Designing a minibinder against an HTH asnC-type protein

A methionine in a loop of the target stood out at this site, touched by both the binder's first helix and its C-terminal loop. The target was an HTH asnC-type domain-containing protein from Lentisphaerota, and the binder was a 93-residue minibinder.

Target sequence: MTLDPLDKKLISILNRNGRENNSDIARELSISEGTVRNRIKKLTDSGILKVSGLLNPDTVPEKQLVFLGVKIAVSKDLRNLAEKISVLEGVQAAYITTGRYDIIVEVWLNVKYGLIQFLSETLASIDGITSTESFLIMKSYNKWISQEEE

Starting binder: SELEAELRRQYRRVRDVFKSFLEYFKERYPEEIDAEEWERKLAELELKDDFDEDELEDILDQLADLFNEFSEKTAPYIGGRVYVILESMPPPQ

Backbone model:
């Protein structure tokens, strides 16, 4: 799917203010509300745009942001393992990488027992992971978190 | 101050993570890991209400060092190491 100039302007408005309502966007862009609504729906349905509220992870005292480096045993399993990890509770993102680790995982977990349970139970139950290194993020700059319903 | 409040939040987060690990090892590996020894060491790192910024940074560094030492010894039981890395100085402009 290719973004046209109107899509780019619409996205820019929503990146600046995700709460901008359709009538205000329509006025700014000199188009109908129906066009705004249909364009937004097209962008979100296609997975190009996500509009959501985000949290500053440093302000949520009961949660802890953790980055994990994961090494796997067999390189042919890489995609399947990354996909399996990506849907685990608390996982914000999973990345296939090059270098020291095979998969980087970003998790948003309860301070009490979240990380130890993730390591000792959740990841331990996945065959094919050979080792992990976890980094507790003590201070973040420009990081915004999408919090799942619990 | 905002920095003092932030440092206190960081301290409490690391402490609470550390406590949860200690409870896990006390239950799951009581003969392999002397969790009570580590609990005693943790108890010596008391956060006080009247700590200034320098004292907060110092106790947080000591807590992070203790947790990282514990994590090195316990890594084989949980599939890897867990690190706390701290910055005690403001970033350069």
């Amino acid at each position: 799917m290719t973004l046209d100039p109107l899509d780019k302007k619409l996205i820019s408005i929503l990146n600046r203010n995700g709460r901008e309502n359709n009538s205000d966007i329509a006025r700014e862009l000199s188009i109908s509300e129906g066009t705004v609504r249909n364009r937004i729906k097209k962008l979100t349905d296609s997975g190009i745009l996500k509009v959501s509220g985000l949290l500053n992870p440093d302000t949520v005292p009961e949660k802890q942001l953790v980055f994990l480096g994961v090494k796997i045993a067999v390189s042919k399993d890489l995609r399947n393992l990354a996909e399996k990890i990506s849907v685990l509770e608390g996982v914000q993102a999973a990345y296939i990488t090059t270098g020291r680790y095979d998969i980087i995982v970003e998790v948003w977990l309860n301070v009490k027992y979240g990380l130890i349970q993730f390591l000792s139970e959740t990841l331990a139950s996945i065959d094919g992971i050979t080792s992990t290194e976890s980094f507790l993020i003590m201070k973040s700059y420009n990081k915004w978190i999408s919090q799942e319903e619990e | 101050s905002e920095l003092e409040a932030e440092l206190r939040r960081q301290y409490r987060r690391v402490r609470d993570v550390f406590k949860s690990f200690l409870e896990y090892f006390k239950e799951r590996y009581p003969e392999e890991i002397d969790a009570e020894e580590w609990e005693r060491k943790l108890a010596e790192l008391e956060l006080k209400d009247d700590f200034d910024e320098d004292e907060l940074e110092d106790i947080l560094d000591q807590l992070a060092d203790l947790f990282n030492e514990f994590s090195e010894k316990t890594a084989p039981y949980i599939g890897g190491r867990v690190y706390v890395i701290l910055e005690s100085m403001p970033p350069p402009q």

All structures and binding outcomes here were predictions, with no measured affinities behind them.

At the start, binder helix 1 ran from that methionine, M138, across target V111, Y113, L115 and I116. The binder's C-terminal loop made backbone hydrogen bonds with the target strand from T132 to L136. Each trial changed the current lead, initially the starting binder, and was compared with it.

Trial 1. R9F+Q10I+V17L altered helix 1, where R9 had hydrogen-bonded to the backbone of target D58, Q10 to that of M138, and V17 had touched V111 and L136. The result was a predicted loss. Those hydrogen bonds disappeared, F9 only grazed target P61, and L17 kept L136 alone. Losing polar contacts was a plausible cause, though no change was isolated.

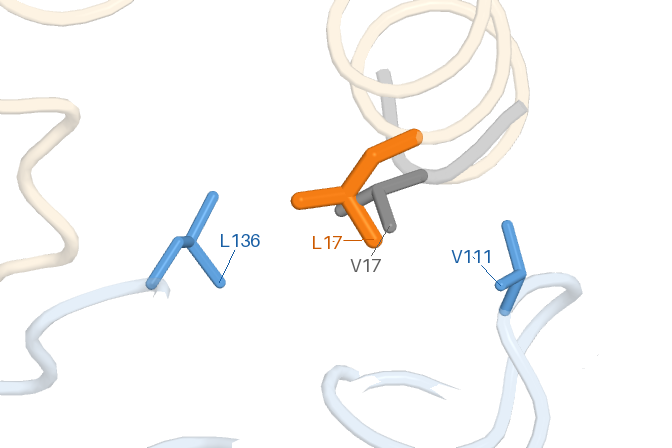
V17L near target V111 and L136, with the old side chain gray, the new one orange and target residues blue. Only one of the repeated predictions is pictured each time, with dashes for its possible hydrogen bonds; the text counts only contacts that most of the models share.

Trial 2. R81G removed the side chain of a loop residue whose backbone paired with target S134. It was predicted to be harmless, but was not kept. Glycine made the same hydrogen bond, suggesting that the arginine side chain had added little.

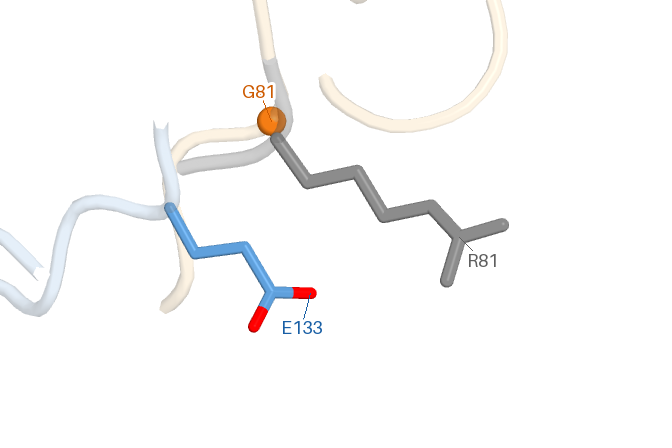
R81G beside target E133.

Trial 3. F21M+Y24L+I78M changed the residues around target I116. In helix 1, F21 had also touched target L115 and Y24 had touched S120, while I78 in helix 3 had only brushed I116 and L119. The design ranked far lower. All the new side chains reached I116, but M21 lost L115 and L24 traded S120 for Y113. Flexible or smaller side chains probably covered this patch less well than the rings.

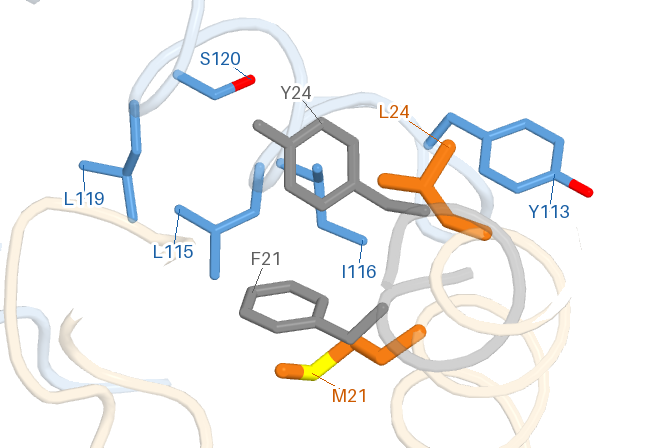
Y24L and F21M among target Y113, L115, I116 and S120.

Trial 4. D16I+F21R+E23F replaced helix 1 residues that had met target V111, the L115 and I116 pair, and Y113, respectively. The set was predicted to be harmful. Binder I16 added target K112, F23 touched Y113 without the former hydrogen bond, and R21 scarcely reached I116. A charge facing the hydrophobic patch seemed the likeliest problem, though the other changes may have contributed.

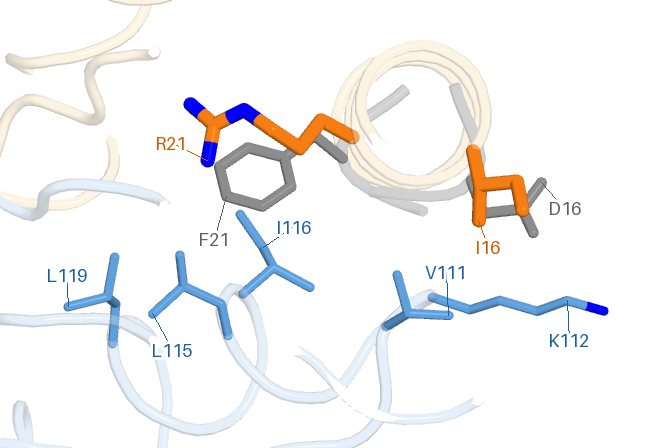
D16I and F21R with target V111, K112, L115 and I116.

Trial 5. R9E+V17A+Y24I involved the binder's contacts with target D58, with V111 and L136, and with I116 and S120, respectively. A large predicted loss followed. The binder could not be placed reliably, so there were no new contacts to interpret. Shrinking hydrophobic side chains while reversing a charge may have left helix 1 too little support.

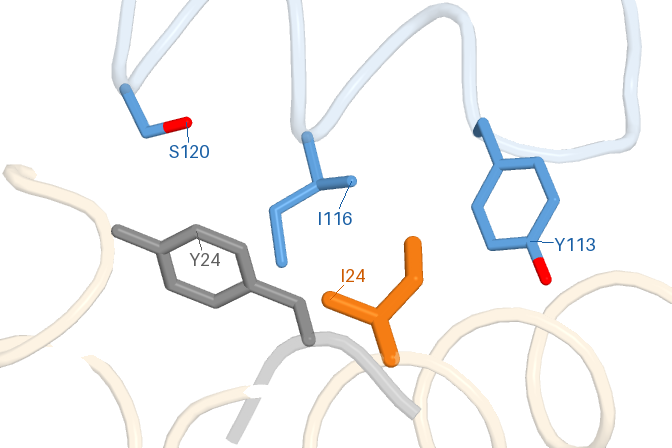
Y24I with target Y113, I116 and S120.

Trial 6. R13E reversed the charge of a helix 1 residue that had hydrogen-bonded to the backbone of target P57, V60 and K63. The ranking hardly moved, and the current lead stayed. E13 only skimmed the target, and the salt bridge from binder E6 to target K139 was lost. These polar contacts appeared dispensable in this background.

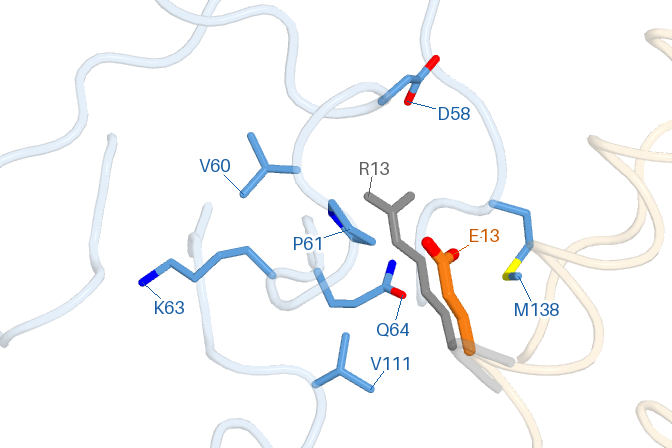
R13E near target V60, P61, K63 and Q64.

Trial 7. D65E lengthened an acidic side chain in helix 3 that had no lasting target contact. The change was predicted to be neutral and was set aside. E65 made no lasting contact either, which probably explained the result.

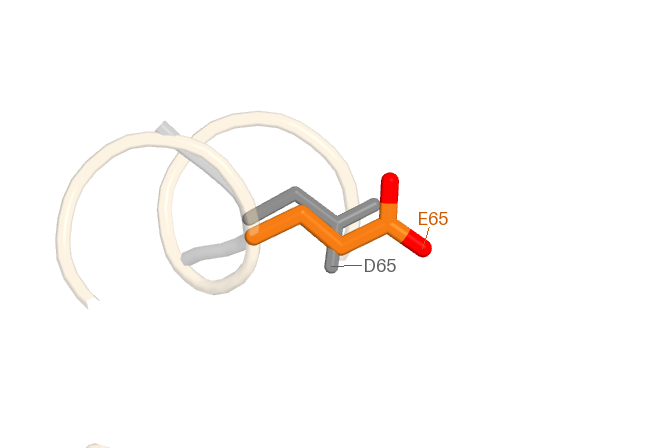
D65E, with no target residue close enough to draw.

Trial 8. Y83F removed the hydroxyl from a loop residue that lay against target E133 and F135 and paired with the backbone of S134 and L136. It ranked level with the current lead and was not adopted. F83 preserved all of those contacts, so the ring and backbone seemed sufficient.

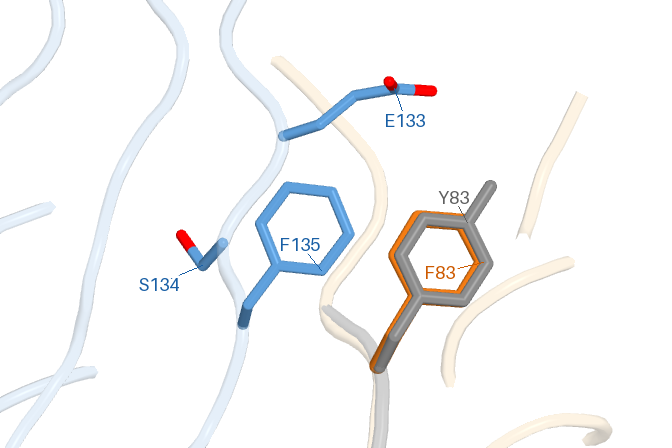
Y83F along target E133, S134 and F135.

Trial 9. R81P put proline at the loop position paired with target S134. This was a predicted gain and became the current lead. P81 kept the backbone bond and rested against target E133. Binder I78 also settled against target I116, but it had done so in trials without a gain. Since glycine at 81 had been neutral, the benefit probably came from proline's ring, through added contact or a stiffer loop.

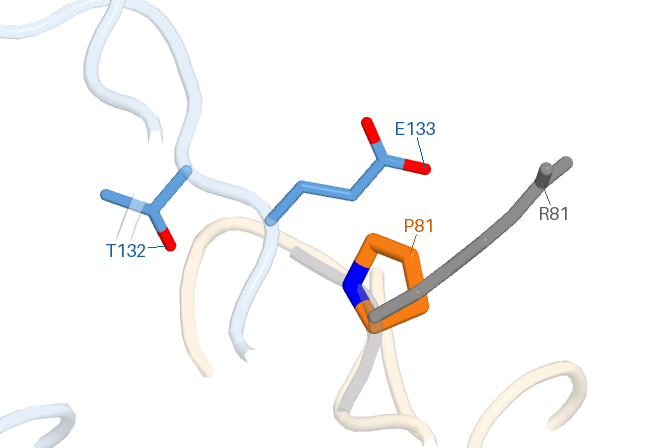
R81P beside target T132 and E133.

Trial 10. V17I enlarged a helix 1 residue that, in the current lead, touched target L136. No clear difference was predicted, and valine stayed. I17 also reached target Q64 and V111, while binder Y83 lost its contact with target E133. The wider reach alone was apparently not enough.

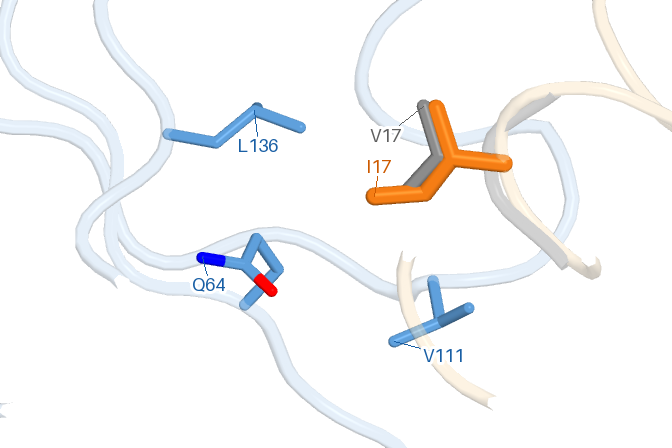
V17I among target Q64, V111 and L136.

Trial 11. F21I+I78F+P81R changed residues that had touched target L115 and I116, I116 and L119, and E133, respectively. The combination was predicted to be very harmful. I21 had no stable target contact, F78 held only I116, and R81 lay near the like charge of target R100. Undoing the proline probably cost something, and the loss of the F21 ring may have added to it.

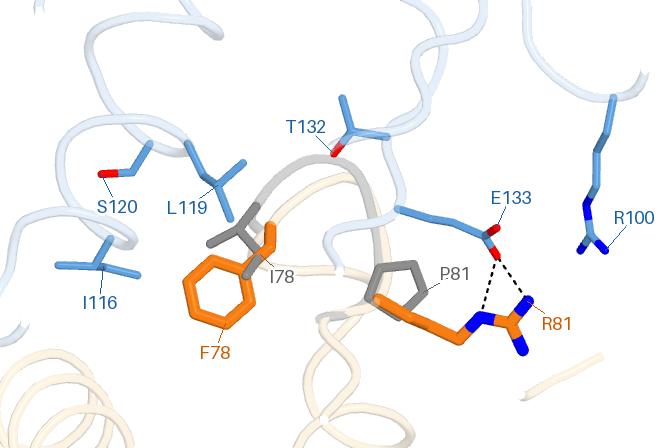
P81R and I78F with target R100, I116, L119 and E133.

Trial 12. R13K+V17I+I85L made conservative swaps where R13 had bonded to the backbone of target P57, V60 and K63, V17 had touched L136, and loop residue I85 had touched F135. The design ranked higher, and all three changes were carried forward. K13 kept the bonds to V60 and K63 and lay against target P61 and V111. I17 added target Q64 and V111, and L85 stayed on F135. Because V17I alone had been neutral, the gain likely required at least one of the other changes.

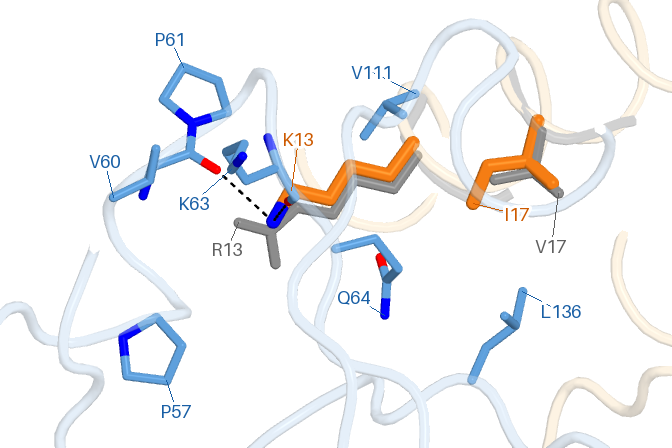
R13K and V17I with target V60, P61, K63, Q64, V111 and L136.

Trial 13. D16P+E23D+E87P followed. In helix 1, D16 had touched target V111 and E23 had hydrogen-bonded to Y113, while E87 in the loop had no steady partner. The set was predicted to be helpful and became the current lead. Contacts at these positions were unchanged, but binder R9 now lay against target D58 and bonded to the M138 backbone. The prolines may have adjusted the binder's shape, though the contacts did not show which change mattered.

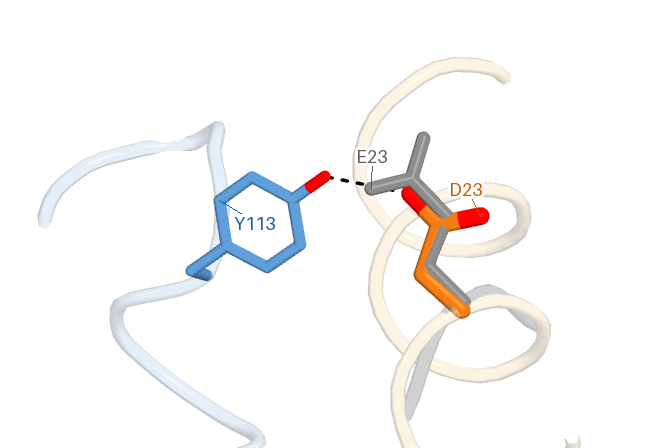
E23D beside target Y113.

Trial 14. I78V shortened the helix 3 side chain lying against target I116 and L119. It was predicted to be harmless, and isoleucine was retained. V78 touched only L119, suggesting that contact with I116 from this position was optional.

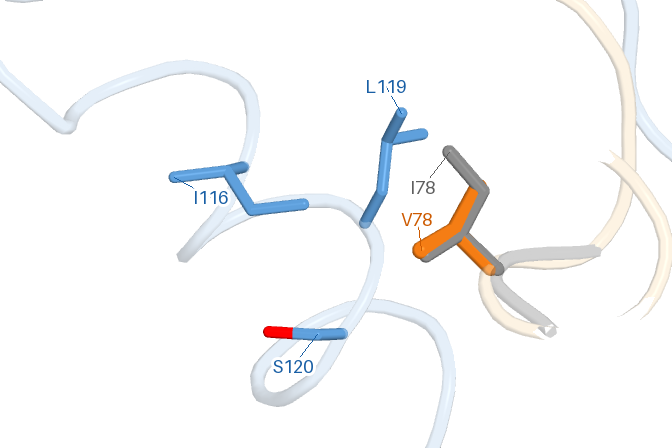
I78V near target I116, L119 and S120.

Trial 15. Y24Q exchanged the ring resting on target I116 and S120 for a polar amide. The predicted loss was large. Q24 bonded to the backbone of target K112 and touched Y113 and I116, but lost S120. Farther along the helix, binder Q10 and K13 lost their bonds to target M138 and V60. New polar contacts, including a salt bridge from binder R28 to target E121, did not compensate. This single change suggested that the ring helped seat the whole helix.

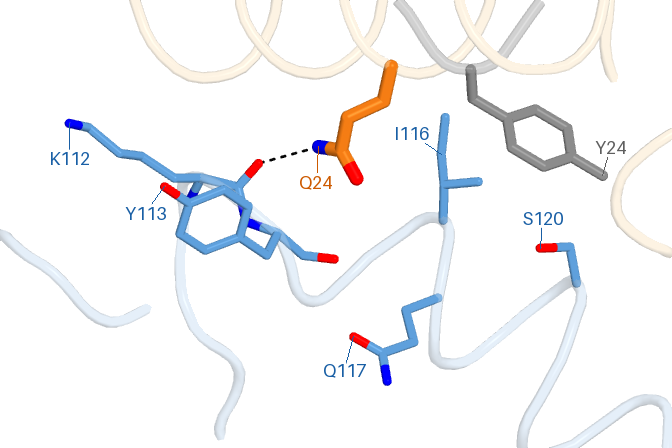
Y24Q among target K112, Y113, I116 and S120.

Trial 16. K13T+P16I+I17W changed the helix 1 residues around target V111, where K13 had also bonded to V60 and K63 and I17 had touched Q64 and L136. The variant ranked much lower. T13 lost those bonds, although I16 added target K112 and W17 added M138. Binder E6, R9 and Q10 each lost an interaction. The bulky tryptophan may have displaced the helix, but its effect could not be separated from the others.

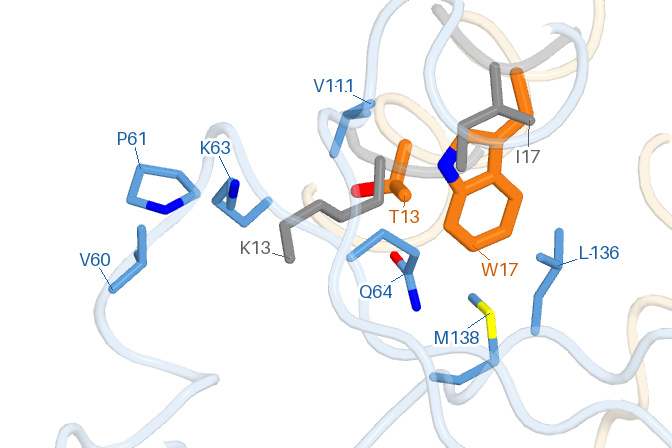
I17W and K13T with target V60, K63, Q64, V111, L136 and M138.

Trial 17. A35V enlarged a helix 2 residue with no stable target contact. The prediction was essentially unchanged, and the current lead stood. Valine likewise found no partner, consistent with a position outside the interface.

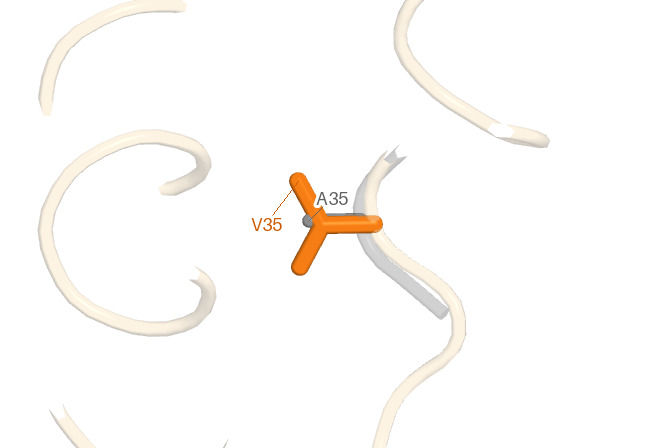
A35V, with no target residue near enough to show.

Trial 18. Y24F removed the hydroxyl from the ring against target I116 and S120. It ranked about the same and was not kept. F24 held both contacts. Set beside Y24Q, this implied that the aromatic ring mattered and the hydroxyl did not.

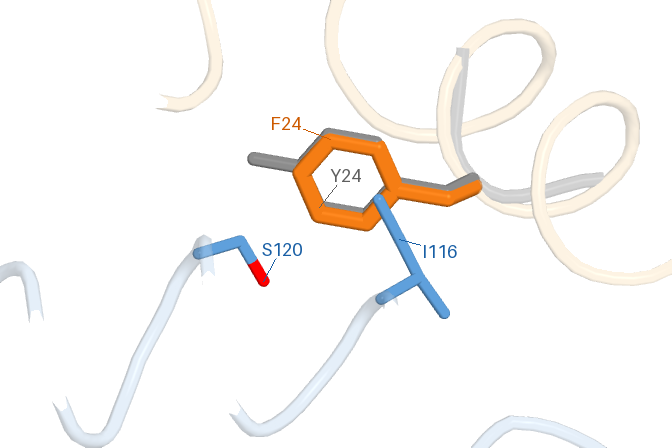
Y24F beside target I116 and S120.

The best design overall came from trial 13 and ranked far higher than the start. It carried R13K+D16P+V17I+E23D+R81P+I85L+E87P, and its interface was predicted with confidence.

Final binder: SELEAELRRQYRKVRPIFKSFLDYFKERYPEEIDAEEWERKLAELELKDDFDEDELEDILDQLADLFNEFSEKTAPYIGGPVYVLLPSMPPPQ

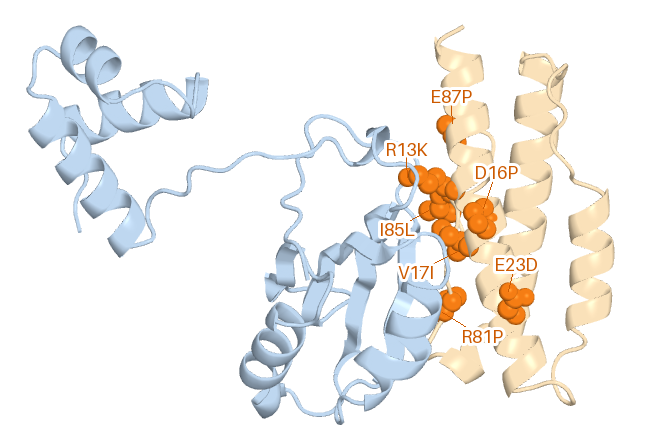
The final complex, with the target pale blue, the binder pale orange and side chains that differ from the start as orange spheres.

The predictions favored aromatic rings at binder positions 21 and 24, over target L115, I116 and S120. Tyrosine or phenylalanine served at 24. Every replacement of F21 ranked lower, though always alongside other changes. Valine or isoleucine suited position 17, against target L136. The best design had K13 bonded to the target backbone, with P16 on target V111 and D23 on Y113, although these were favored only within combinations.

Along the target strand, the predictions favored a backbone-paired binder loop with proline at 81, and accepted either tyrosine or phenylalanine at 83. Binder V14, V82, V84 and L86 supplied hydrophobic contact around target L136 and M138 but were never varied. The clearest thing to avoid was trading the ring at 24 for a polar side chain. Designs that lost the ring at 21, replaced R9, or put alanine, leucine or tryptophan at 17 were also disfavored, with less certainty about the individual cause.